# Minibinder mutations against a Paenibacillus sensor kinase

The target is a Paenibacillus two-component system sensor histidine kinase/response protein, possibly a single domain of it.

Target sequence: MPSSIAVSLILSILSAHGPGFYQEPQGAKAPDEGNSLFHQAALFIKDNLPEPLSLERVAGHLHITTRHLTRLFRTYGHQSFVHYVQEQRVQMAKHLLLHSDREIKEIAALSGFESVHYFTRVFTSKLGVTPARFRRSQFSEGRSDSEL

Starting binder sequence: QEFTKEEWEKIDDIEIDIYELMPKALAEEEPSDKEFKKELKKLVKKNSDEKIYEYFKEHQDEYFSLFRLQLRRKRSQ

Backbone model:
């Protein structure tokens, strides 16, 4: 079997092309313009969560109208722009509550809420518990069970 | 979920109006919850029915939180 010569030649070819030599995935579907714009909007929102995020600012970044932006979120996000932004902020806050020792006020600011008052109201509306109780229940459930 | 396509379009138009029109209708001072709710009620009832108003009432904290932040940016610039 002349495999050793053929294997050496194949390895030489692979080595000459470097680690970037590979086949493209098959069946990948190119996104349409609307879907692409929605993902660009979602990325911009994710990258700017701590800052004011208005319809005007996001639409301006994408060079589209505010009406077009609301249509993108209705069509591809299945919810309003405002609901999407505030949901992303609540998810960031959940992460910070579980994985840091930061004060509630600081978590509100890092998540993009101007005040602890409205942060607490929005968070509680979406999750059914206050931010402080949410954090406490994660630690207290573990400790309470072991102490009883 | 219980809204028709036309009702969702009204909701989306009202969302635009909250951020583009209501700042001009409110005092230059930072609005209170009561002032925002009053103006939101006027805006929604002028343009839609009670079912759509109940939607905005349910979500008013989300809208107001974002509204206050945006309003401070515009007036500081």
């Amino acid at each position: 079997m002349p495999s050793s010569i053929a294997v050496s030649l194949i390895l030489s070819i692979l080595s000459a092309h470097g680690p970037g030599f590979y086949q493209e995935p098959q069946g990948a579907k190119a996104p349409d313009e609307g879907n692409s714009l929605f993902h660009q909007a979602a990325l911009f929102i994710k990258d700017n969560l701590p800052e004011p995020l208005s319809l005007e600012r996001v639409a301006g970044h994408l060079h589209i109208t505010t009406r077009h932006l609301t249509r993108l979120f209705r069509t591809y996000g299945h919810q309003s722009f405002v609901h999407y932004v505030q949901e992303q902020r609540v998810q960031m806050a959940k992460h910070l509550l579980l994985h840091s020792d930061r004060e509630i006020k600081e978590i509100a600011a890092l998540s993009g809420f101007e005040s602890v008052h409205y942060f607490t109201r929005v968070f509680t509306s979406k999750l059914g518990v206050t931010p402080a109780r949410f954090r406490r229940s994660q630690f207290s459930e573990g400790r309470s069970d072991s102490e009883l | 979920q219980e809204f028709t396509k036309e009702e969702w379009e009204k909701i989306d138009d009202i969302e635009i109006d909250i951020y583009e029109l209501m700042p001009k209708a409110l005092a230059e001072e930072e609005p209170s919850d009561k002032e925002f709710k009053k103006e939101l009620k006027k805006l929604v009832k002028k343009n839609s029915d009670e079912k759509i108003y109940e939607y905005f009432k349910e979500h008013q904290d989300e809208y107001f939180s974002l509204f206050r932040l945006q309003l401070r940016r515009k007036r500081s610039q």

All structures and effects on binding described here are computed by a model rather than measured.

## The central helices and the arginine patch

Design 1 carries Y19F and L66E, and the modelled interface improves. On binder helix 1, Phe19 rests against target Val82 as tyrosine did. On helix 3, Leu66 also lay against Val82, whereas Glu66 hydrogen-bonds to target Gln86 and forms a salt bridge with Arg89. This charge pairing plausibly explains the gain, although the mutations are not tested separately. Both enter the template, the best design so far.

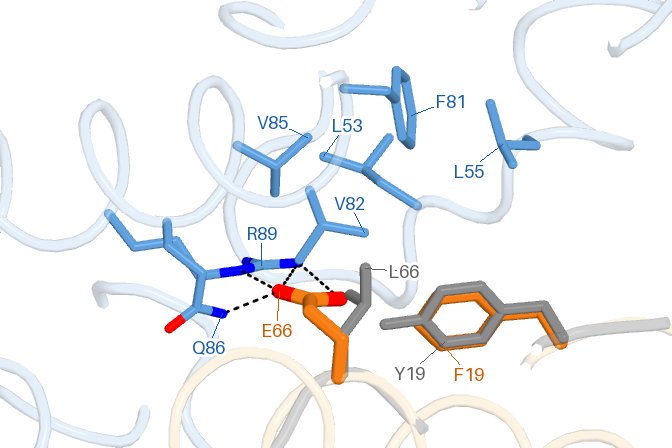
L66E and Y19F near target Val82, Gln86 and Arg89, with old side chains gray, new ones orange and target residues blue. Throughout, dashed lines are the polar contacts of just the one model drawn; the text counts only contacts that most of the models share.

With D12N and E62Q, design 2 is far less likely to bind, by the model. Binder Asp12 paired with target Arg74, and binder Glu62 with target Lys126 and His83. Amides keep the shape of these acids but lack their charge, which may be why no reliable pose emerges. The template stands.

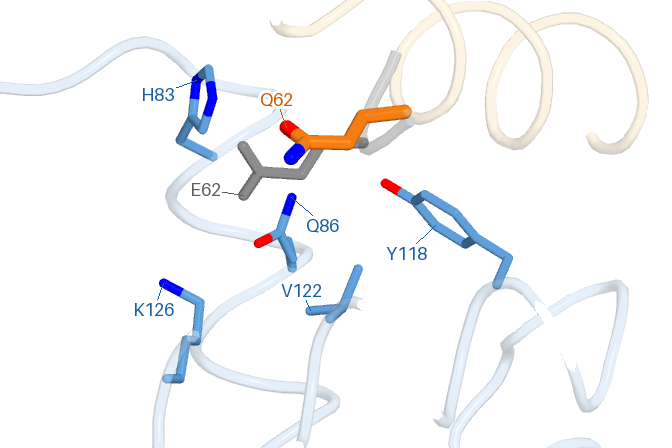
E62Q beside target His83, Gln86, Val122 and Lys126.

Design 3 combines D13H and Y63D, and the modelled interface deteriorates sharply. Binder Asp13 bridged target Arg67 and Arg71, while binder Tyr63 covered target Val82. The model cannot place this variant with confidence, perhaps because one mutation removes a useful charge and the other puts a charge against a hydrophobic residue. Neither is kept.

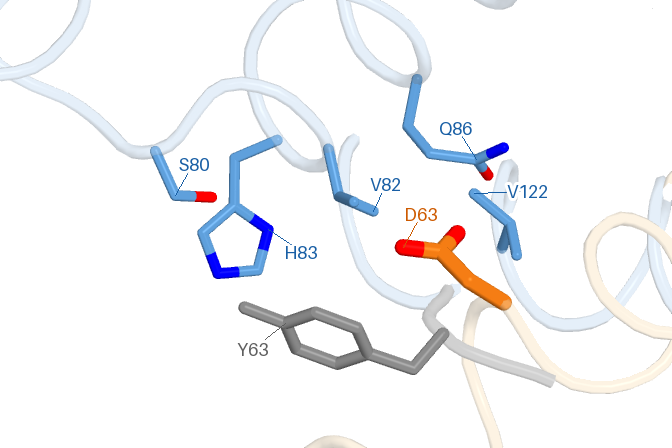
Y63D laid onto the template's pose, near target Ser80, Val82 and His83.

E9K, D12E and D13Y make design 4 much less likely to bind, by the model, and are discarded. The three original acids on binder helix 1 faced target Arg67, Arg71 and Arg74. No dependable pose remains to inspect, but reversing one charge and removing another would be expected to suit this positive patch poorly.

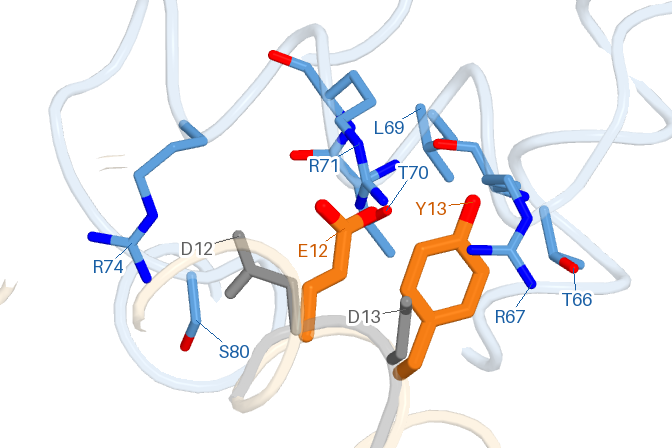
D12E and D13Y laid onto the template's pose, near target Arg67, Arg71 and Arg74.

In design 5, D13E and E66L cause a large deterioration of the modelled interface. Binder Glu13 only grazes target Arg67, losing both of the aspartate's salt bridges despite having the same charge. Leu66 returns to target Val82 and gives up Gln86 and Arg89. Either loss could be responsible, and the template is unchanged.

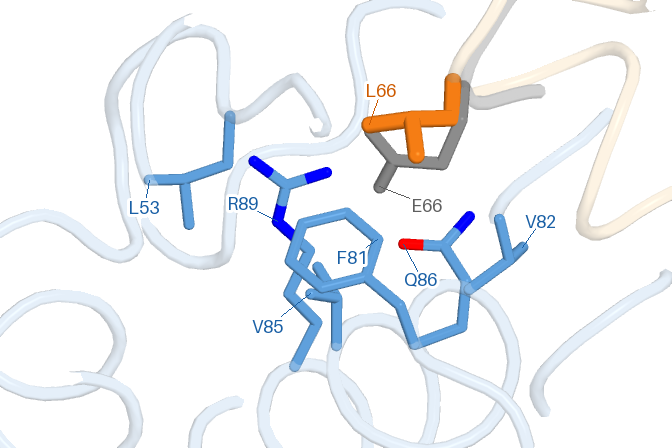
E66L among target Val82, Gln86 and Arg89.

Design 6, with K10R, E66L and R73F, is less likely to bind, by the model, and is set aside. Binder position 10 makes no lasting contact with either side chain, and Phe73 meets target Pro52 as arginine did. The clearest change is again the loss of the bonds to target Gln86 and Arg89, which supports an acid at binder position 66.

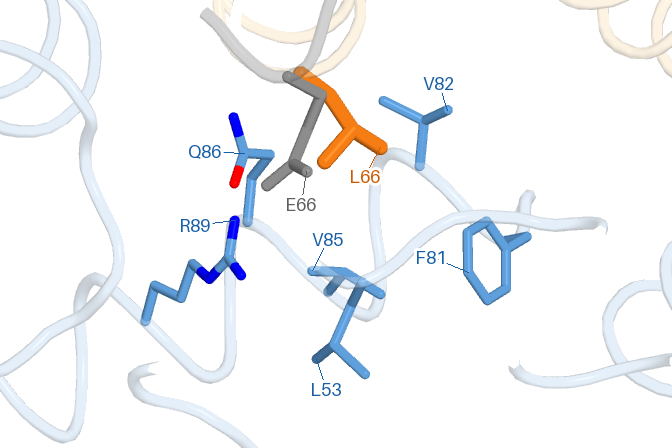
E66L with target Val82, Val85, Gln86 and Arg89.

## The flanks of the site

Design 7 introduces Y55N and R68N on binder helix 3, and the modelled interface deteriorates greatly. Tyr55 hydrogen-bonded to target His83, and Arg68 lay against target Tyr118. The shorter asparagines may reach neither partner, though there is no trustworthy pose to confirm this. Both are dropped.

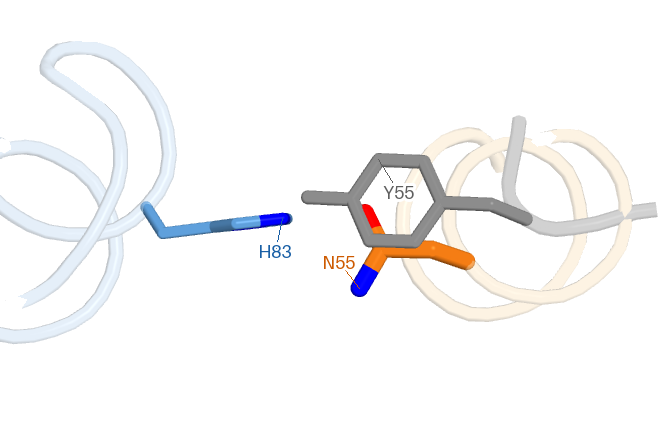
Y55N laid onto the template's pose, beside target His83.

K5E alone makes design 8 more likely to bind, by the model. Lys5, near the start of binder helix 1, had no stable partner, and Glu5 only brushes target Arg74. Nearby, binder Glu9 gains a salt bridge to Arg74 and Trp8 gains contact with target Gln79, while binder Tyr55 shifts its hydrogen bond from target His83 to Ser80. Replacing a positive charge with a negative one probably helps this end of the helix settle by the arginines. K5E joins the template.

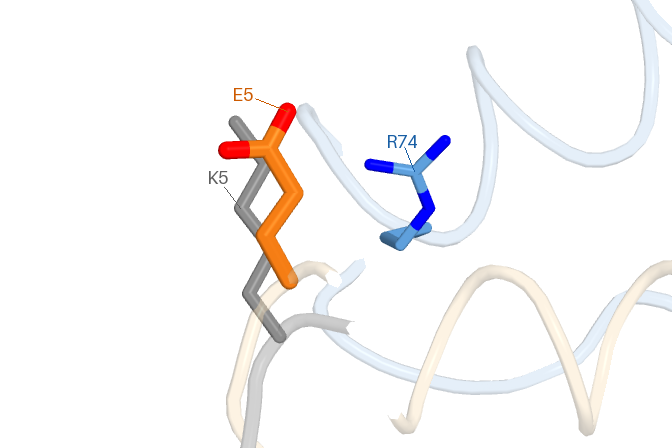
K5E near target Arg74.

The modelled interface deteriorates severely with W8P, F64I and L69R in design 9. Binder Trp8 spanned target Arg74, Gln79 and Ser80, Phe64 met Tyr118, and Leu69 lay on Pro52 and Glu114. Two aromatic rings are lost and proline may distort helix 1, but with no credible pose the cause stays open. None is retained.

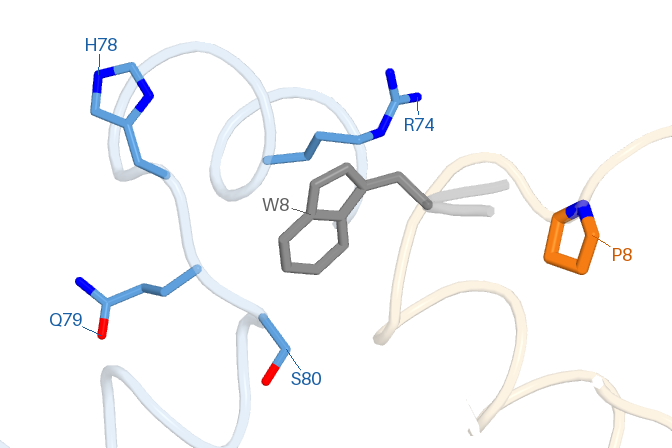
W8P laid onto the template's pose, near target Arg74, His78, Gln79 and Ser80.

## The face of binder helix 3

Design 10 carries E62A, F64Y and Q70M and is less likely to bind, by the model. Ala62 still touches target Gln86 but loses the glutamate's contacts with His83, Val122 and Lys126. Binder Tyr64 adds a hydrogen bond to target Tyr118, and Met70 lies on target Ser54 as glutamine did. Shortening residue 62 is the likeliest cost, and the template remains.

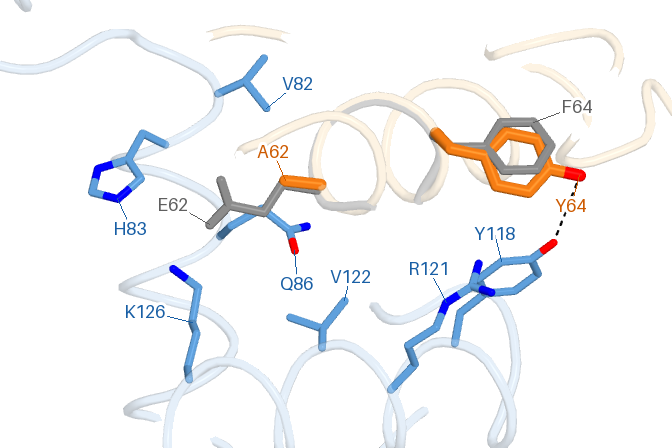
E62A and F64Y near target His83, Gln86, Tyr118 and Lys126.

H59M and Q70M together improve the modelled interface in design 11. Binder His59 touched only target His83, while the flexible, nonpolar methionine also reaches Val82. Met70 stays on target Ser54, and binder Phe19 gains contact with Ser54 and Leu55, as it did in design 10. Broader hydrophobic packing appears to outweigh the loss of binder Glu62's hydrogen bond to His83. Both mutations are carried forward.

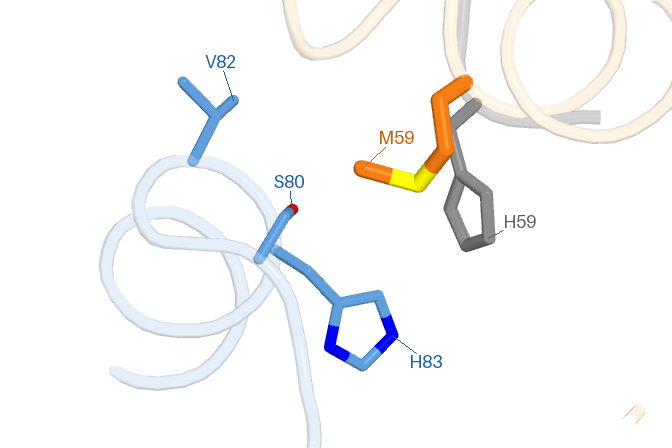
H59M beside target Ser80, Val82 and His83.

## Charges and contacts along both binder helices

Design 12 has the single mutation E9Q, and the modelled interface is essentially unchanged. In this template binder Glu9 has no persistent target contact, and neither does glutamine, so the charge seems to contribute little here. Glu9 stays.

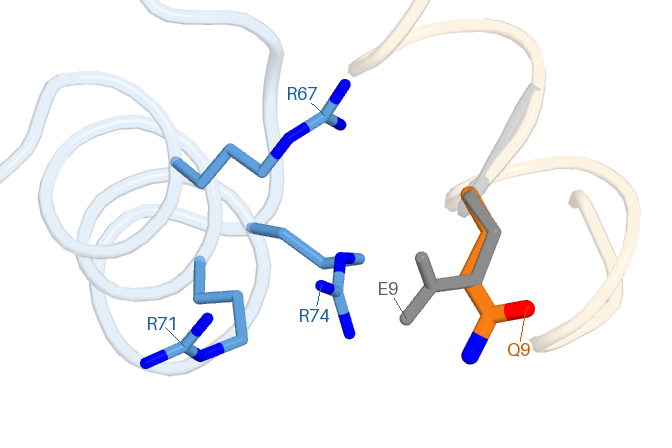
E9Q near target Arg67, Arg71 and Arg74.

By the model, D33T, F64R and E66K leave design 13 far less likely to bind. Asp33, on binder helix 2, and Phe64 both contacted target Tyr118, while binder Glu66 paired with target Arg89. No convincing pose is found, and repulsion between Lys66 and Arg89 is one reasonable explanation. The mutations are not adopted.

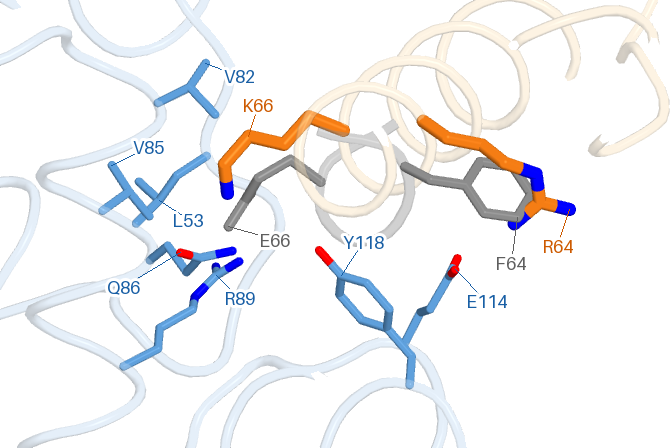
E66K and F64R near target Gln86, Arg89 and Tyr118.

Design 14 combines E5V, D12L and L69K, and its modelled interface deteriorates drastically. Binder Glu5 and Asp12 both formed salt bridges with target Arg74, which nonpolar replacements cannot do. Lysine also replaces the leucine that lay against target Pro52. The pose is too uncertain to separate these effects, and the template is kept.

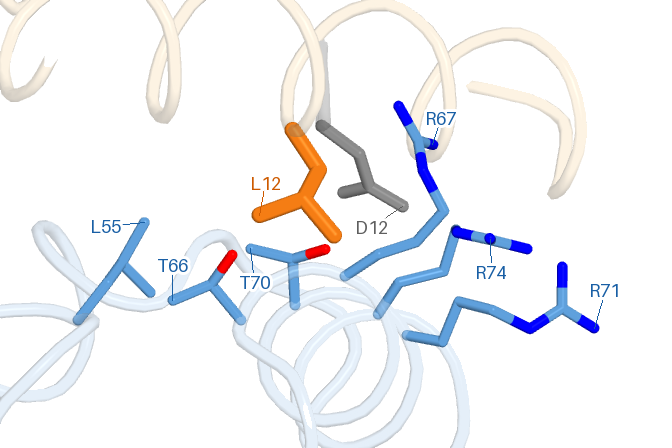
D12L laid onto the template's pose, near target Thr70 and Arg74.

With E9D, R68V and R73A, design 15 is more likely to bind, by the model. Binder Asp9 forms a salt bridge with target Arg74, where glutamate had no regular partner. Val68 sits against target Glu114, which arginine only skimmed, and Ala73 keeps the contact with target Pro52. The new bridge may help, as may removing two positive charges from a binder facing an arginine-rich surface. All three enter the template.

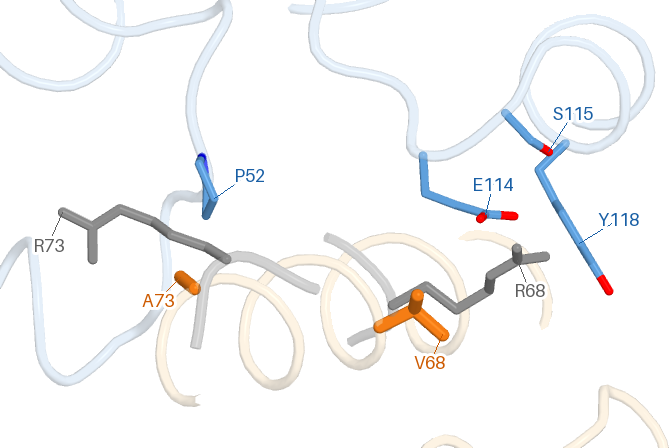
R73A and R68V near target Pro52, Glu114 and Tyr118.

M59N and F64Y cause the modelled interface to deteriorate in design 16. Binder Asn59 loses methionine's packing on target Val82 and scarcely reaches His83, while Tyr64 meets target Tyr118 much as phenylalanine did. The contacts point to position 59, although F64Y has also appeared in another unfavorable design and may share the cost. Neither is taken up.

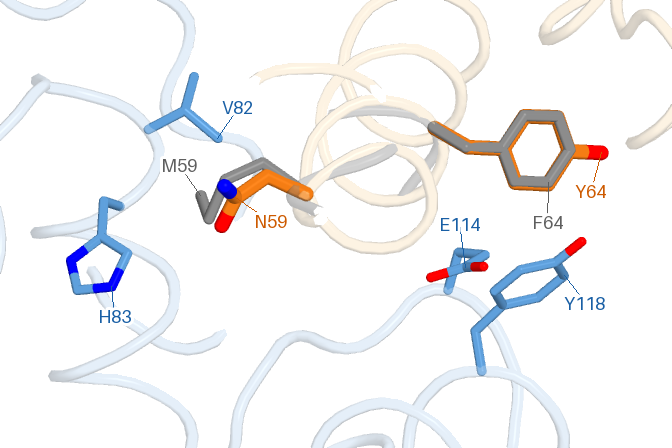
F64Y and M59N with target Val82, His83 and Tyr118.

Design 17, carrying I52V, V68R and L69Q, is about as likely to bind as the template, by the model. Binder position 52 has no steady contact before or after. Arg68 forms a salt bridge with target Glu114, and Gln69 keeps leucine's contacts while hydrogen-bonding to the backbone of target Gly112. These additions bring no net gain, possibly because binder Met59 loses contact with target Val82. The template is left as it is.

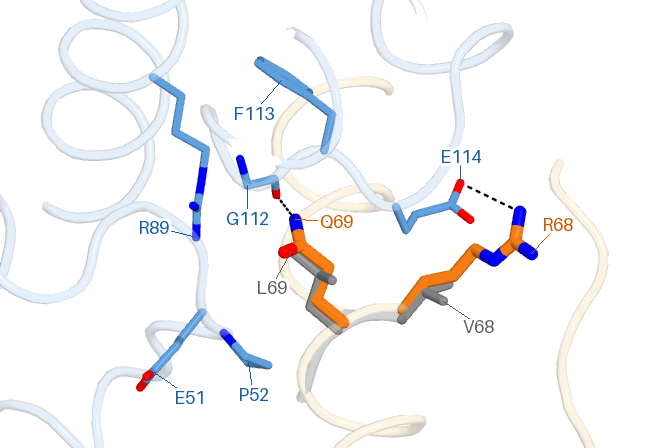
L69Q and V68R near target Pro52, Gly112 and Glu114.

## What the predictions favor

The best overall is design 15, which differs from the start by K5E, E9D, Y19F, H59M, L66E, R68V, Q70M and R73A. By the model it is far more likely to bind than the starting binder, and its interface is predicted with confidence.

Final binder sequence: QEFTEEEWDKIDDIEIDIFELMPKALAEEEPSDKEFKKELKKLVKKNSDEKIYEYFKEMQDEYFSEFVLMLRAKRSQ

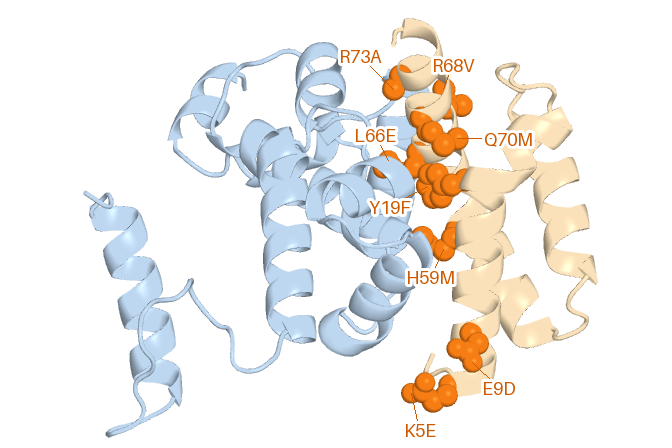
The final complex, with the target pale blue, the binder pale orange and side chains that differ from the start as orange spheres.

The predictions favor acids on binder helix 1 facing the target's arginines. Glu5, Asp9 and Asp12 converge on target Arg74, with binder Trp8 packed alongside, and only K5E shows its benefit in isolation. Aspartate also appears preferable at binder position 13, although it makes no clear contact in the final model.

At the center, the model favors nonpolar or aromatic side chains around target Val82, supplied by binder Phe19, Met59 and Tyr63. Beside them it favors glutamates at binder positions 62 and 66, both against target Gln86, with Glu66 reaching Arg89. Binder Asp33 and Phe64 hold target Tyr118, and binder Tyr55 hydrogen-bonds to Ser80. The edge at target Pro52 and Glu114 seems more tolerant, accepting alanine at binder position 73 and the pair Arg68 and Gln69 in place of valine and leucine.

The predictions argue against positive charges facing the target's arginines, neutralizing binder positions 12, 13, 62 or 66, and putting short polar residues against target Val82. Most of this evidence comes from combined mutations, so it supports the pattern more firmly than any single position.